# Reading an antibody interface with a YdaS family protein

The target is a YdaS family helix-turn-helix protein from *Sutterella wadsworthensis*; the sequence used here may be a single domain of it. Its modeled binding site spans helices and neighboring loops, where aromatic and aliphatic side chains lie among polar and positively charged ones.

Target sequence: MTEKSSNAVQRAVEKLGSQKALAKVCTPEVSRQAVAFWKKLGYVPARHVPAVNLATGIPRSELNPLFK

The binder is an antibody Fv, made of the variable domains of a heavy chain (HC) and a light chain (LC).

Starting design: VH: EVQLVESGPALVKPTQTLTLTCSFSGFSLSTSVELDSWIRQPPGKALEWLALIFEFDGKDYITYSSSLKTRLTISKDTSKSQVVLTMTNMDPVDTATYYCARLEIEPGSPYWGKSLWGRGTLVTVSS VL: QPVLTQPPSASGTPGQRVTISCSGSSSIIRYLVISWYQQVPGTAPKLLIYGNNKRLSGVPDRFSGSKSATSASLAISGLQSEDEADYYCAALDISSTVRWVFGGGTKLTVL

The two are predicted to dock like this:
């Protein structure tokens, strides 16, 4: 099975190596349910965008639609 | 349009286990992200969220109310279009109307929070 | 865990504008997307507003929602007797885990 597109959250997980690694970038503690849900939605909650941007280099506007 | 109907016993004795089923019918043309939840409301009191479940990549993800998590189990049966809640060790304080609901969330949109609710089912817990 | 706080009651006379507030601890509400529900006693909650300020189809335009960094508000203009109900703000908090959070509700009386 081939998956051709991924959202910014999926790319963040890939760059960091795992969902657990993405969760560790975020403060306060982030559960596996939250990361799974972010992957399903295709964006990171606004409060975590700066940390994920810094850790992955993915543009803030791609991580969350409220950032321009 | 998707419709939700709660089913289960109207009367439960203290210490018994309550099992409630939320049945989904109809169809949706939406590609929305969906999660299913149970909420209860004791007579004359506020809404209290109990549990939610969503699927991603063939796996179910679950969160429970912190205060009730040891008594609750939620599961999803996609083949029957049902979500089931089990609550152990029922007590008269658990008397409430129990609702199931589906949150619909549009991927990539900051304007989410739509929901569909069942009509609710009253569960009375008494001797 | 985030808590959404509403005044327990509100009142107004027909034709007035009434607002119902919803606040969170600290700056948490800045990052939440708020929905508003109307509940007539004996019925299921009815969605009025989602996405902070988007009215659901069929909801009268005298209902409006707004949100700032520190609070959310439901406004009802041209208040009518049938608006007498309980009102709840709610949000799905996905920042640490996934939880559906409800405010404590506001009982609106139309005098």
């Amino acid at each position: 099975m081939t998956e051709k597109s991924s959202n910014a959250v999926q790319r963040a997980v890939e760059k960091l190596g795992s969902q657990k690694a993405l969760a560790k970038v975020c403060t306060p503690e982030v559960s596996r349910q939250a990361v799974a849900f972010w992957k399903k939605l295709g964006y990171v909650p606004a409060r975590h965008v700066p940390a994920v941007n810094l850790a992955t280099g993915i543009p803030r506007s791609e991580l969350n639609p409220l950032f321009k | 349009e998707v419709q939700l109907v709660e089913s289960g016993p109207a009367l439960v004795k203290p210490t018994q286990t309550l099992t409630l089923t939320c049945s989904f019918s109809g169809f949706s043309l939406s590609t929305s992200v969906e999660l299913d939840s149970w909420i209860r409301q004791p007579p004359g009191k506020a809404l209290e969220w109990l549990a939610l479940i969503f699927e991603f990549d063939g796996k179910d993800y679950i969160t429970y109310s912190s205060s009730l998590k040891t008594r609750l189990t939620i599961s999803k049966d996609t083949s029957k279009s049902q979500v089931v809640l089990t609550m152990t060790n029922m007590d008269p304080v658990d008397t409430a109307t129990y609702y199931c609901a589906r949150l619909e969330i549009e991927p990539g949109s900051p304007y989410w929070g739509k929901s569909l609710w069942g009509r609710g089912t009253l569960v009375t817990v008494s001797s | 865990q985030p808590v959404l706080t509403q005044p327990p009651s509100a009142s107004g006379t027909p034709g007035q504008r009434v607002t119902i507030s919803c606040s969170g601890s600290s700056s948490i509400i800045r990052y939440l997307v708020i929905s508003w529900y109307q509940q007539v006693p004996g019925t299921a909650p009815k969605l009025l507003i989602y996405g902070n300020n988007k009215r659901l189809s069929g909801v009268p335009d005298r209902f409006s929602g707004s949100k700032s960094a520190t609070s959310a508000s439901l406004a009802i203009s041209g208040l009518q007797s049938e608006d007498e109900a309980d009102y709840y703000c709610a949000a799905l908090d996905i920042s640490s885990t996934v939880r559906w959070v409800f405010g404590g509700g506001t009982k609106l009386t139309v005098l």

All structures here are computed, and every judgment of binding is a prediction drawn from a modeled interface, with nothing measured. Each round compares a variant with the parent, meaning the best design so far. Binder residues carry HC or LC, and residues without a prefix belong to the target. Numbering runs sequentially along each chain and follows no antibody numbering scheme.

## The surface around F37

In round 1, where does LC I94G stand relative to the parent in predicted binding?

Far behind it. LC I94, in CDR-L3, rests against F37, W38 and P45 and also makes a backbone hydrogen bond to W38. Glycine preserves that bond but has no side chain to cover the three rings, and HC V33 loses its contact with F37 as well. The nonpolar packing therefore seems to supply something the hydrogen bond alone cannot.

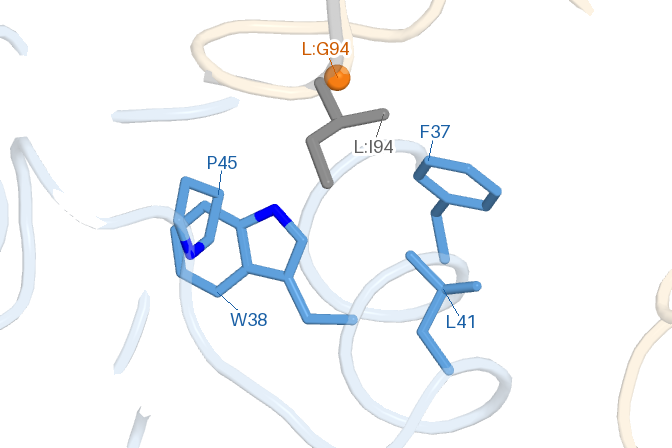
LC I94G beside target F37, W38, L41 and P45, with the old side chain in gray, the new residue in orange and the target's residues in blue. Each close-up shows one of several predicted models, with close polar atoms joined by dashes; some don't hold up in repeat predictions, and the text doesn't count them.

What is the verdict on LC I94D in round 2?

It is predicted to be detrimental. Aspartate keeps the backbone bond and still touches F37, but the packing against W38 and P45 goes. So do the contact of HC V33 with F37 and the hydrogen bond from LC T97 to S31. A carboxylate is costly to remove from water, and this nonpolar patch probably offers little in return. Isoleucine stays.

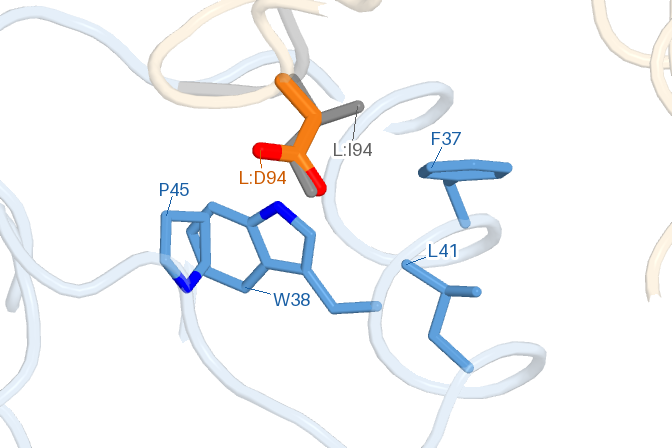
LC I94D with target F37, W38, L41 and P45.

Is HC F54V, in round 3, a gain, a loss or a wash?

A predicted loss. HC F54, in CDR-H2, lies across A36 and F37, whereas valine reaches only F37. The neighbors adjust: HC F56 picks up F37 and LC I94 picks up Y43, but HC V33 and HC L35 both leave F37, and HC E55 loses its backbone hydrogen bond to K40. The large ring may both cover the helix and hold nearby residues in position, and the parent keeps it.

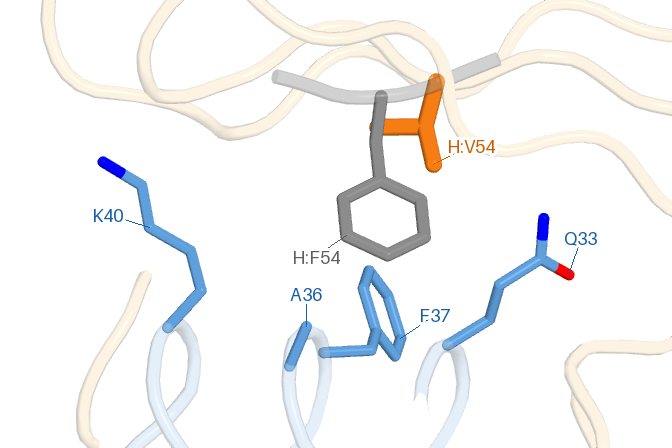
HC F54V with target Q33, A36, F37 and K40.

Does the HC V33D variant of round 4 hold onto the target as well as the parent?

No, it is expected to hold on less well. HC V33, in CDR-H1, nestles against F37, K40 and L41. Aspartate trades all of that for a salt bridge with K40. The charges match, but the pairing apparently fails to repay the lost packing and the cost of placing an acid beside nonpolar side chains. The starting design remains the parent.

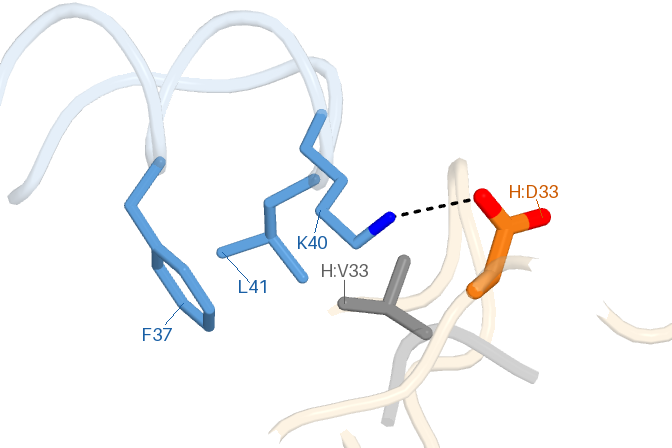
HC V33D with target F37, K40 and L41.

## The edge at R47 and H48

Can LC S95I, in round 5, out-bind the parent?

Yes, the prediction is that it can. LC S95, in CDR-L3, meets the target only through a backbone hydrogen bond to H48. Isoleucine retains the bond and adds packing against R47 and H48. Even charged and polar residues have surfaces to lean on, such as the carbon stem of arginine, and the larger side chain plausibly uses them. This variant becomes the parent.

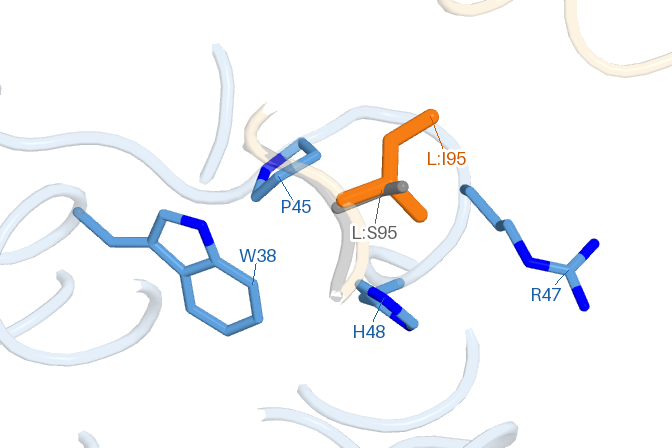
LC S95I with target W38, P45, R47 and H48.

Where does LC I95N stand against this new parent in round 6?

Ahead of it in computed binding. Asparagine keeps the backbone bond to H48 and the contact with R47. It gives up the packing against H48, and LC Y31 loses touch with A46, so the contacts alone do not explain the gain. One possibility is that an amide reaches R47 better than serine while suiting these polar surroundings better than isoleucine. LC N95 is carried forward.

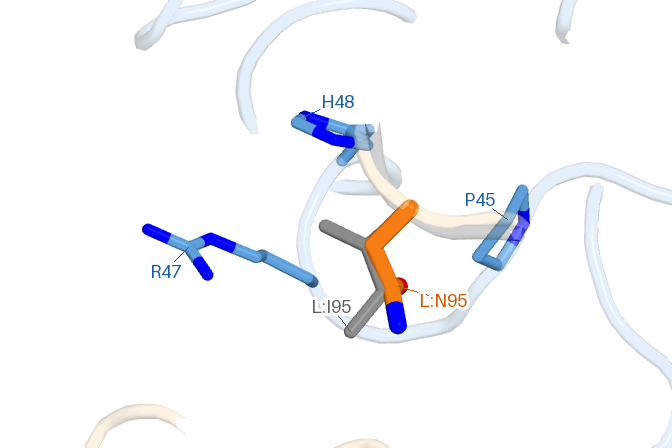
LC I95N with target P45, R47 and H48.

## CDR-H3 and the surrounding loops

What is the verdict on HC P110L in round 7?

Neutral, by prediction. HC P110, in CDR-H3, sits against P65 and L66. Leucine touches both and extends to Y43, while LC I94 loses its packing against W38. These effects may offset each other, or the extra contact may be paid for by giving up proline's rigidity. The parent is unchanged.

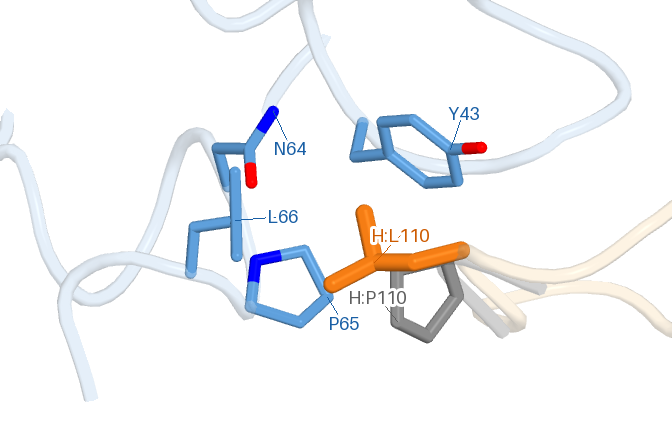
HC P110L with target Y43, N64, P65 and L66.

Round 8 brings HC F54L/LC Y31F: gain, loss or wash?

A large predicted loss. In this parent HC F54 touches Q33, A36 and F37, and leucine retains only F37. HC F56 gains a contact with F37, but HC L35 loses its own, and HC V33 comes away from both F37 and L41. In CDR-L1, phenylalanine at LC 31 keeps the tyrosine's contact with R47 and adds A46.

The resemblance to round 3 casts suspicion on the heavy-chain change, although neither change is isolated here. Both are dropped.

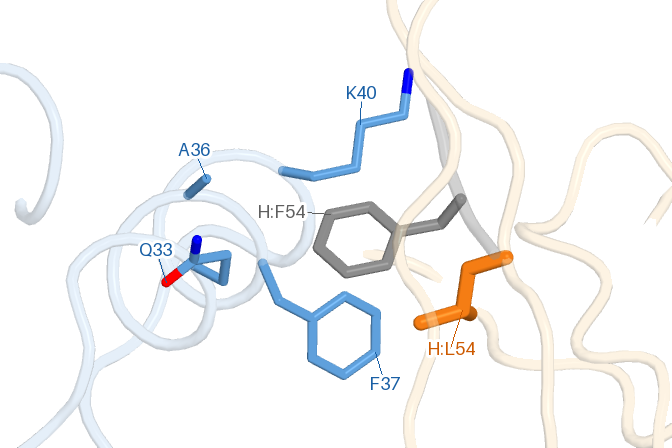
HC F54L with target Q33, A36, F37 and K40.

With HC G108T/LC S27T in round 9, does the antibody grip the target as well as before?

No, its modeled grip is far weaker. HC G108, in CDR-H3, forms a hydrogen bond with L41, backbone to backbone, while LC S27, in CDR-L1, only grazes R47. Neither threonine makes a lasting contact with the target. HC Y111 gains packing against Y43, but HC L35 loses F37, HC F54 loses Q33 and HC P110 loses P65.

Glycine allows backbone shapes that a branched residue resists, so a distorted CDR-H3 is a reasonable guess. The paired changes leave that unproven, and neither is kept.

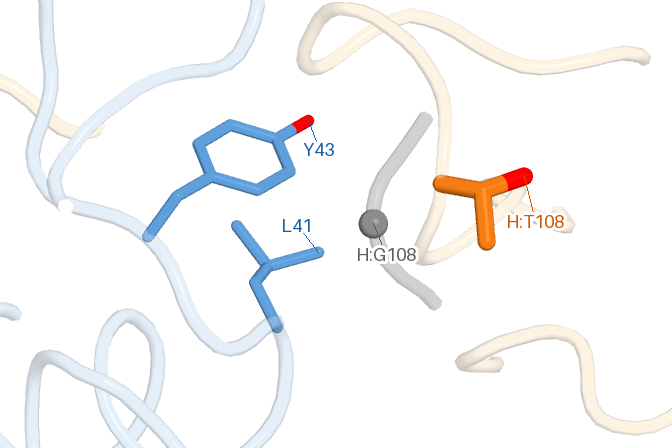
HC G108T with target L41 and Y43.

Can HC S109L, in round 10, bind more tightly than the parent?

No, the two are predicted to tie. HC S109, in CDR-H3, has a backbone hydrogen bond to Y43, whereas leucine merely brushes that residue. Unlike the glycine replacement next door, this one comes with no loss of contacts elsewhere. The bond seems to contribute little on balance, and the parent stays.

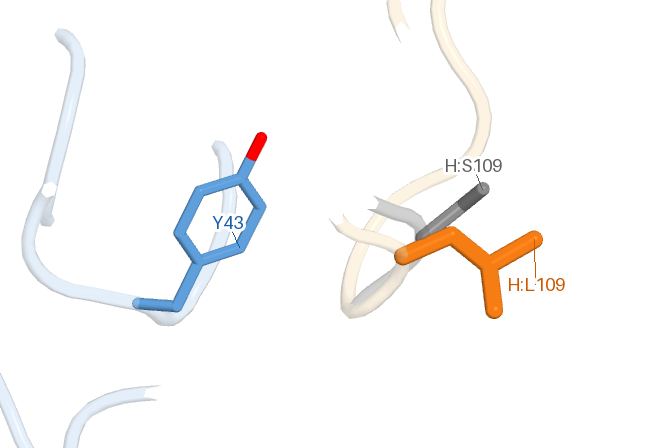
HC S109L with target Y43.

How does HC S109I compare with the parent in round 11?

It comes out level in predicted binding. Isoleucine also gives up the hydrogen bond and makes only glancing contact with Y43. Two differently branched side chains give the same result, which suggests that this position has room for bulk but little to pack it against. Serine remains.

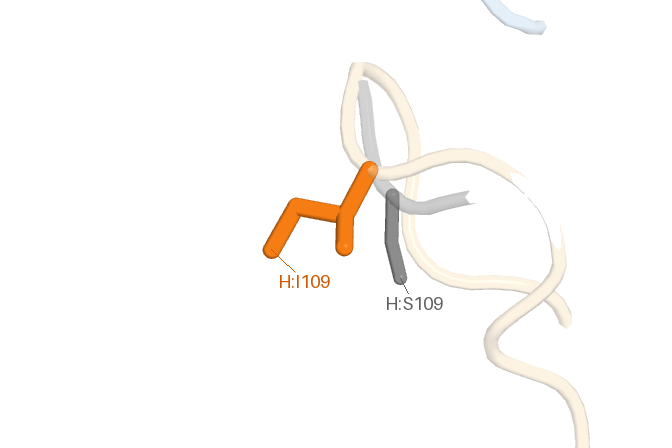
HC S109I, with no target residue near enough to be drawn.

## The Q33 to K40 helix and its flanks

What is the verdict on HC Y61N in round 12?

Detrimental, according to the prediction. HC Y61, in CDR-H2, spreads over R32, Q33 and A36. Asparagine replaces this with a hydrogen bond to R32. HC E55 also gains a salt bridge with K40, while HC F54 loses contact with Q33. As in round 4, new polar interactions appear unable to make up for broad packing, so tyrosine is retained.

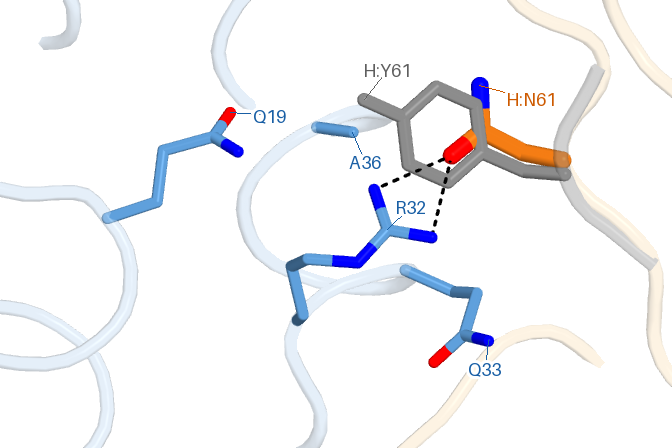
HC Y61N with target Q19, R32, Q33 and A36.

Round 13 puts LC I94D into the parent that carries LC N95: is it a gain, a loss or a wash?

A loss in computed binding, and a large one. Aspartate again keeps F37 and the backbone bond to W38 while surrendering the packing against W38 and P45. HC V33 leaves F37, HC P110 leaves P65 and LC T97 loses its bond to S31. A new hydrogen bond from HC T63 to Q33 and a restored contact between LC Y31 and A46 evidently do not compensate. The preference for isoleucine holds in both backgrounds, and it stays.

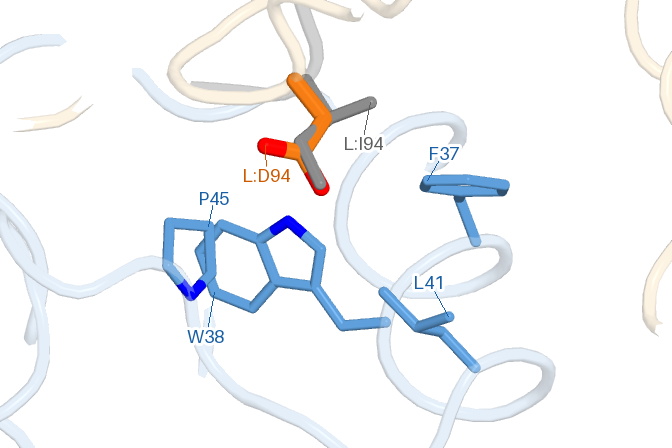
LC I94D with target F37, W38, L41 and P45.

Does HC Y111D/LC N95S, in round 14, hold onto the target as well as the parent?

No, it is predicted to hold on far less well. In the parent, HC Y111 in CDR-H3 only skims L66, while LC N95 leans on R47 and has its backbone bond to H48. The variant cannot be placed reliably on the target, so there are no new contacts to interpret.

Returning to serine undoes the gains of rounds 5 and 6, which probably accounts for some of the drop. The tyrosine may also support the shape of its loop, but that remains conjecture. Neither change is carried forward.

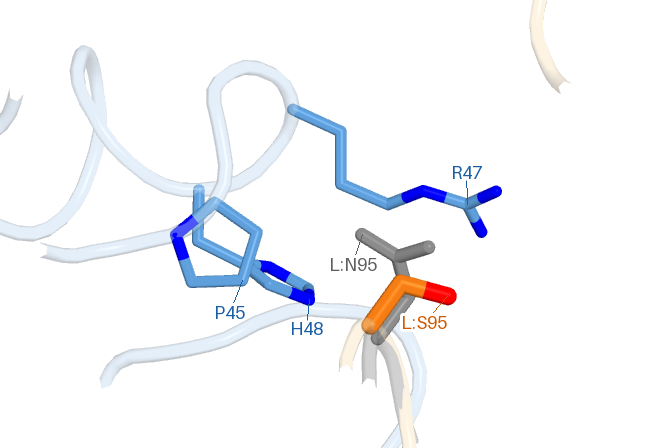
LC N95S with target P45, R47 and H48.

Can HC F56D/P110L, in round 15, out-bind the parent?

Yes, it is predicted to. HC F56, in CDR-H2, lies against K39 and K40. Aspartate forms a salt bridge with K39 and packs against A36 and K40. Around it, HC E55 gains a salt bridge with K40, HC D57 gains one with K39, and HC Y61 hydrogen-bonds to Q19. Leucine at HC 110 again adds Y43 to its contacts with P65 and L66, while HC V33 loses L41.

HC P110L alone is neutral on this same parent in round 7, which points to HC F56D, either by itself or together with the leucine. An acidic loop facing two lysines is a plausible explanation: unlike HC V33D, this aspartate pairs with a charge while still packing against the target. Both changes enter the parent.

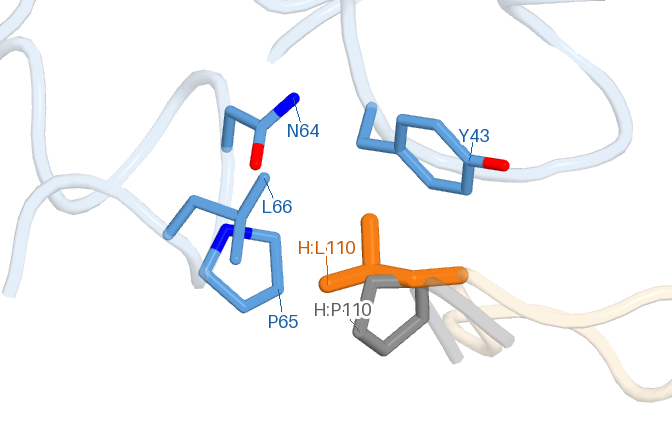
HC P110L with target Y43, N64, P65 and L66.

Where does HC D57E stand relative to that parent in round 16?

Level with it in modeled binding. Glutamate preserves this CDR-H2 position's salt bridge with K39, although HC D56 loses its contact with A36. Either length of acidic side chain seems to serve, perhaps because the flexible lysine can adjust. Aspartate stays.

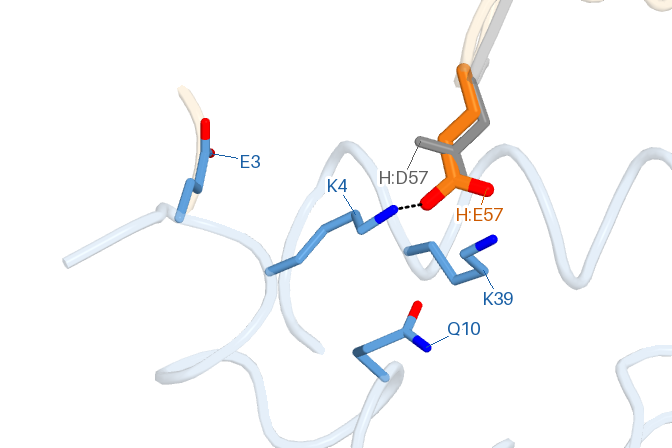
HC D57E with target E3, K4, Q10 and K39.

What is the verdict on HC F54G/D57E in round 17?

It is expected to be detrimental. HC F54 now touches Q33, A36, F37 and K40, and glycine maintains none of these contacts. HC E57 still pairs with K39. HC D56 gains a hydrogen bond to Q19 as HC Y61 loses its own and picks up F37. The backbone bonds from HC E55 to K40 and from framework residue HC I62 to Q33 both disappear.

Since HC D57E alone is neutral, the missing ring is the likely cause, in agreement with round 3. The parent stands.

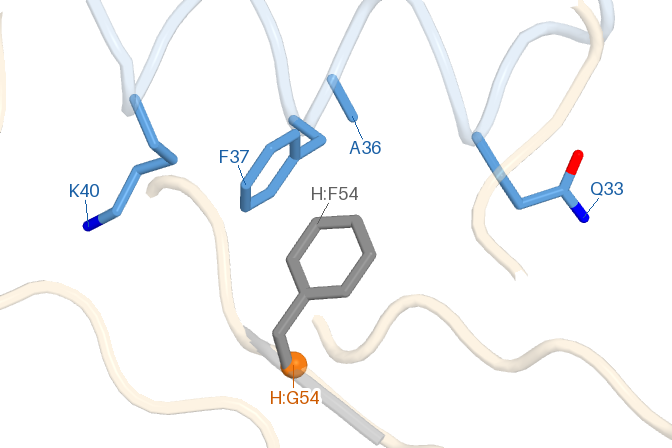
HC F54G with target Q33, A36, F37 and K40.

## The interface as a whole

The best design is the one from round 15. It differs from the start by HC F56D/P110L and LC S95N, has a confidently modeled interface, and is predicted to bind far better than the starting design.

Final design: VH: EVQLVESGPALVKPTQTLTLTCSFSGFSLSTSVELDSWIRQPPGKALEWLALIFEDDGKDYITYSSSLKTRLTISKDTSKSQVVLTMTNMDPVDTATYYCARLEIEPGSLYWGKSLWGRGTLVTVSS VL: QPVLTQPPSASGTPGQRVTISCSGSSSIIRYLVISWYQQVPGTAPKLLIYGNNKRLSGVPDRFSGSKSATSASLAISGLQSEDEADYYCAALDINSTVRWVFGGGTKLTVL

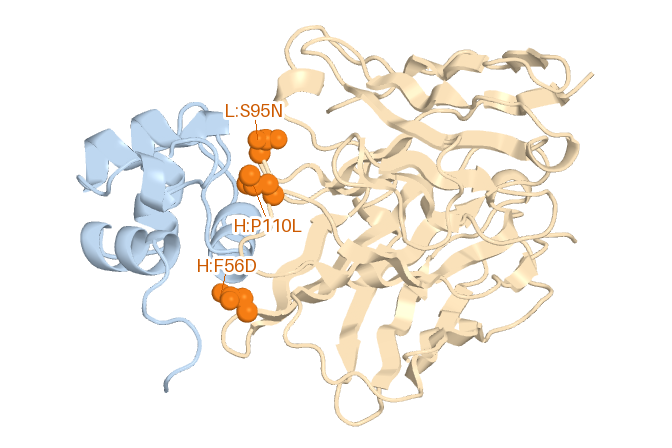
The whole final complex, with the target in pale blue, the binder in pale orange and the side chains that differ from the start as orange spheres.

The predictions favor a binder that covers the nonpolar surface around F37. That calls for a substantial aliphatic side chain at LC 94 against F37, W38 and P45, an aromatic ring at HC 54 across the helix, and a nonpolar residue such as valine at HC 33. Tyrosine at HC 61 extends the cover over R32, Q33 and A36.

Around that center, they favor polar residues that suit their neighbors: acids at HC 55 to 57 facing K39 and K40, and asparagine at LC 95 beside R47 and H48. There is some latitude, with aspartate or glutamate at HC 57, serine, leucine or isoleucine at HC 109, and proline or leucine at HC 110 faring about equally where compared. Keeping HC G108 and HC Y111 is prudent, though the evidence for each comes only from paired changes.

What the predictions disfavor is shrinking the central side chains or exchanging their packing for a hydrogen bond or salt bridge. On this target, negative charge is expected to help on the loop facing the lysines and to hurt where it replaces a nonpolar contact with F37.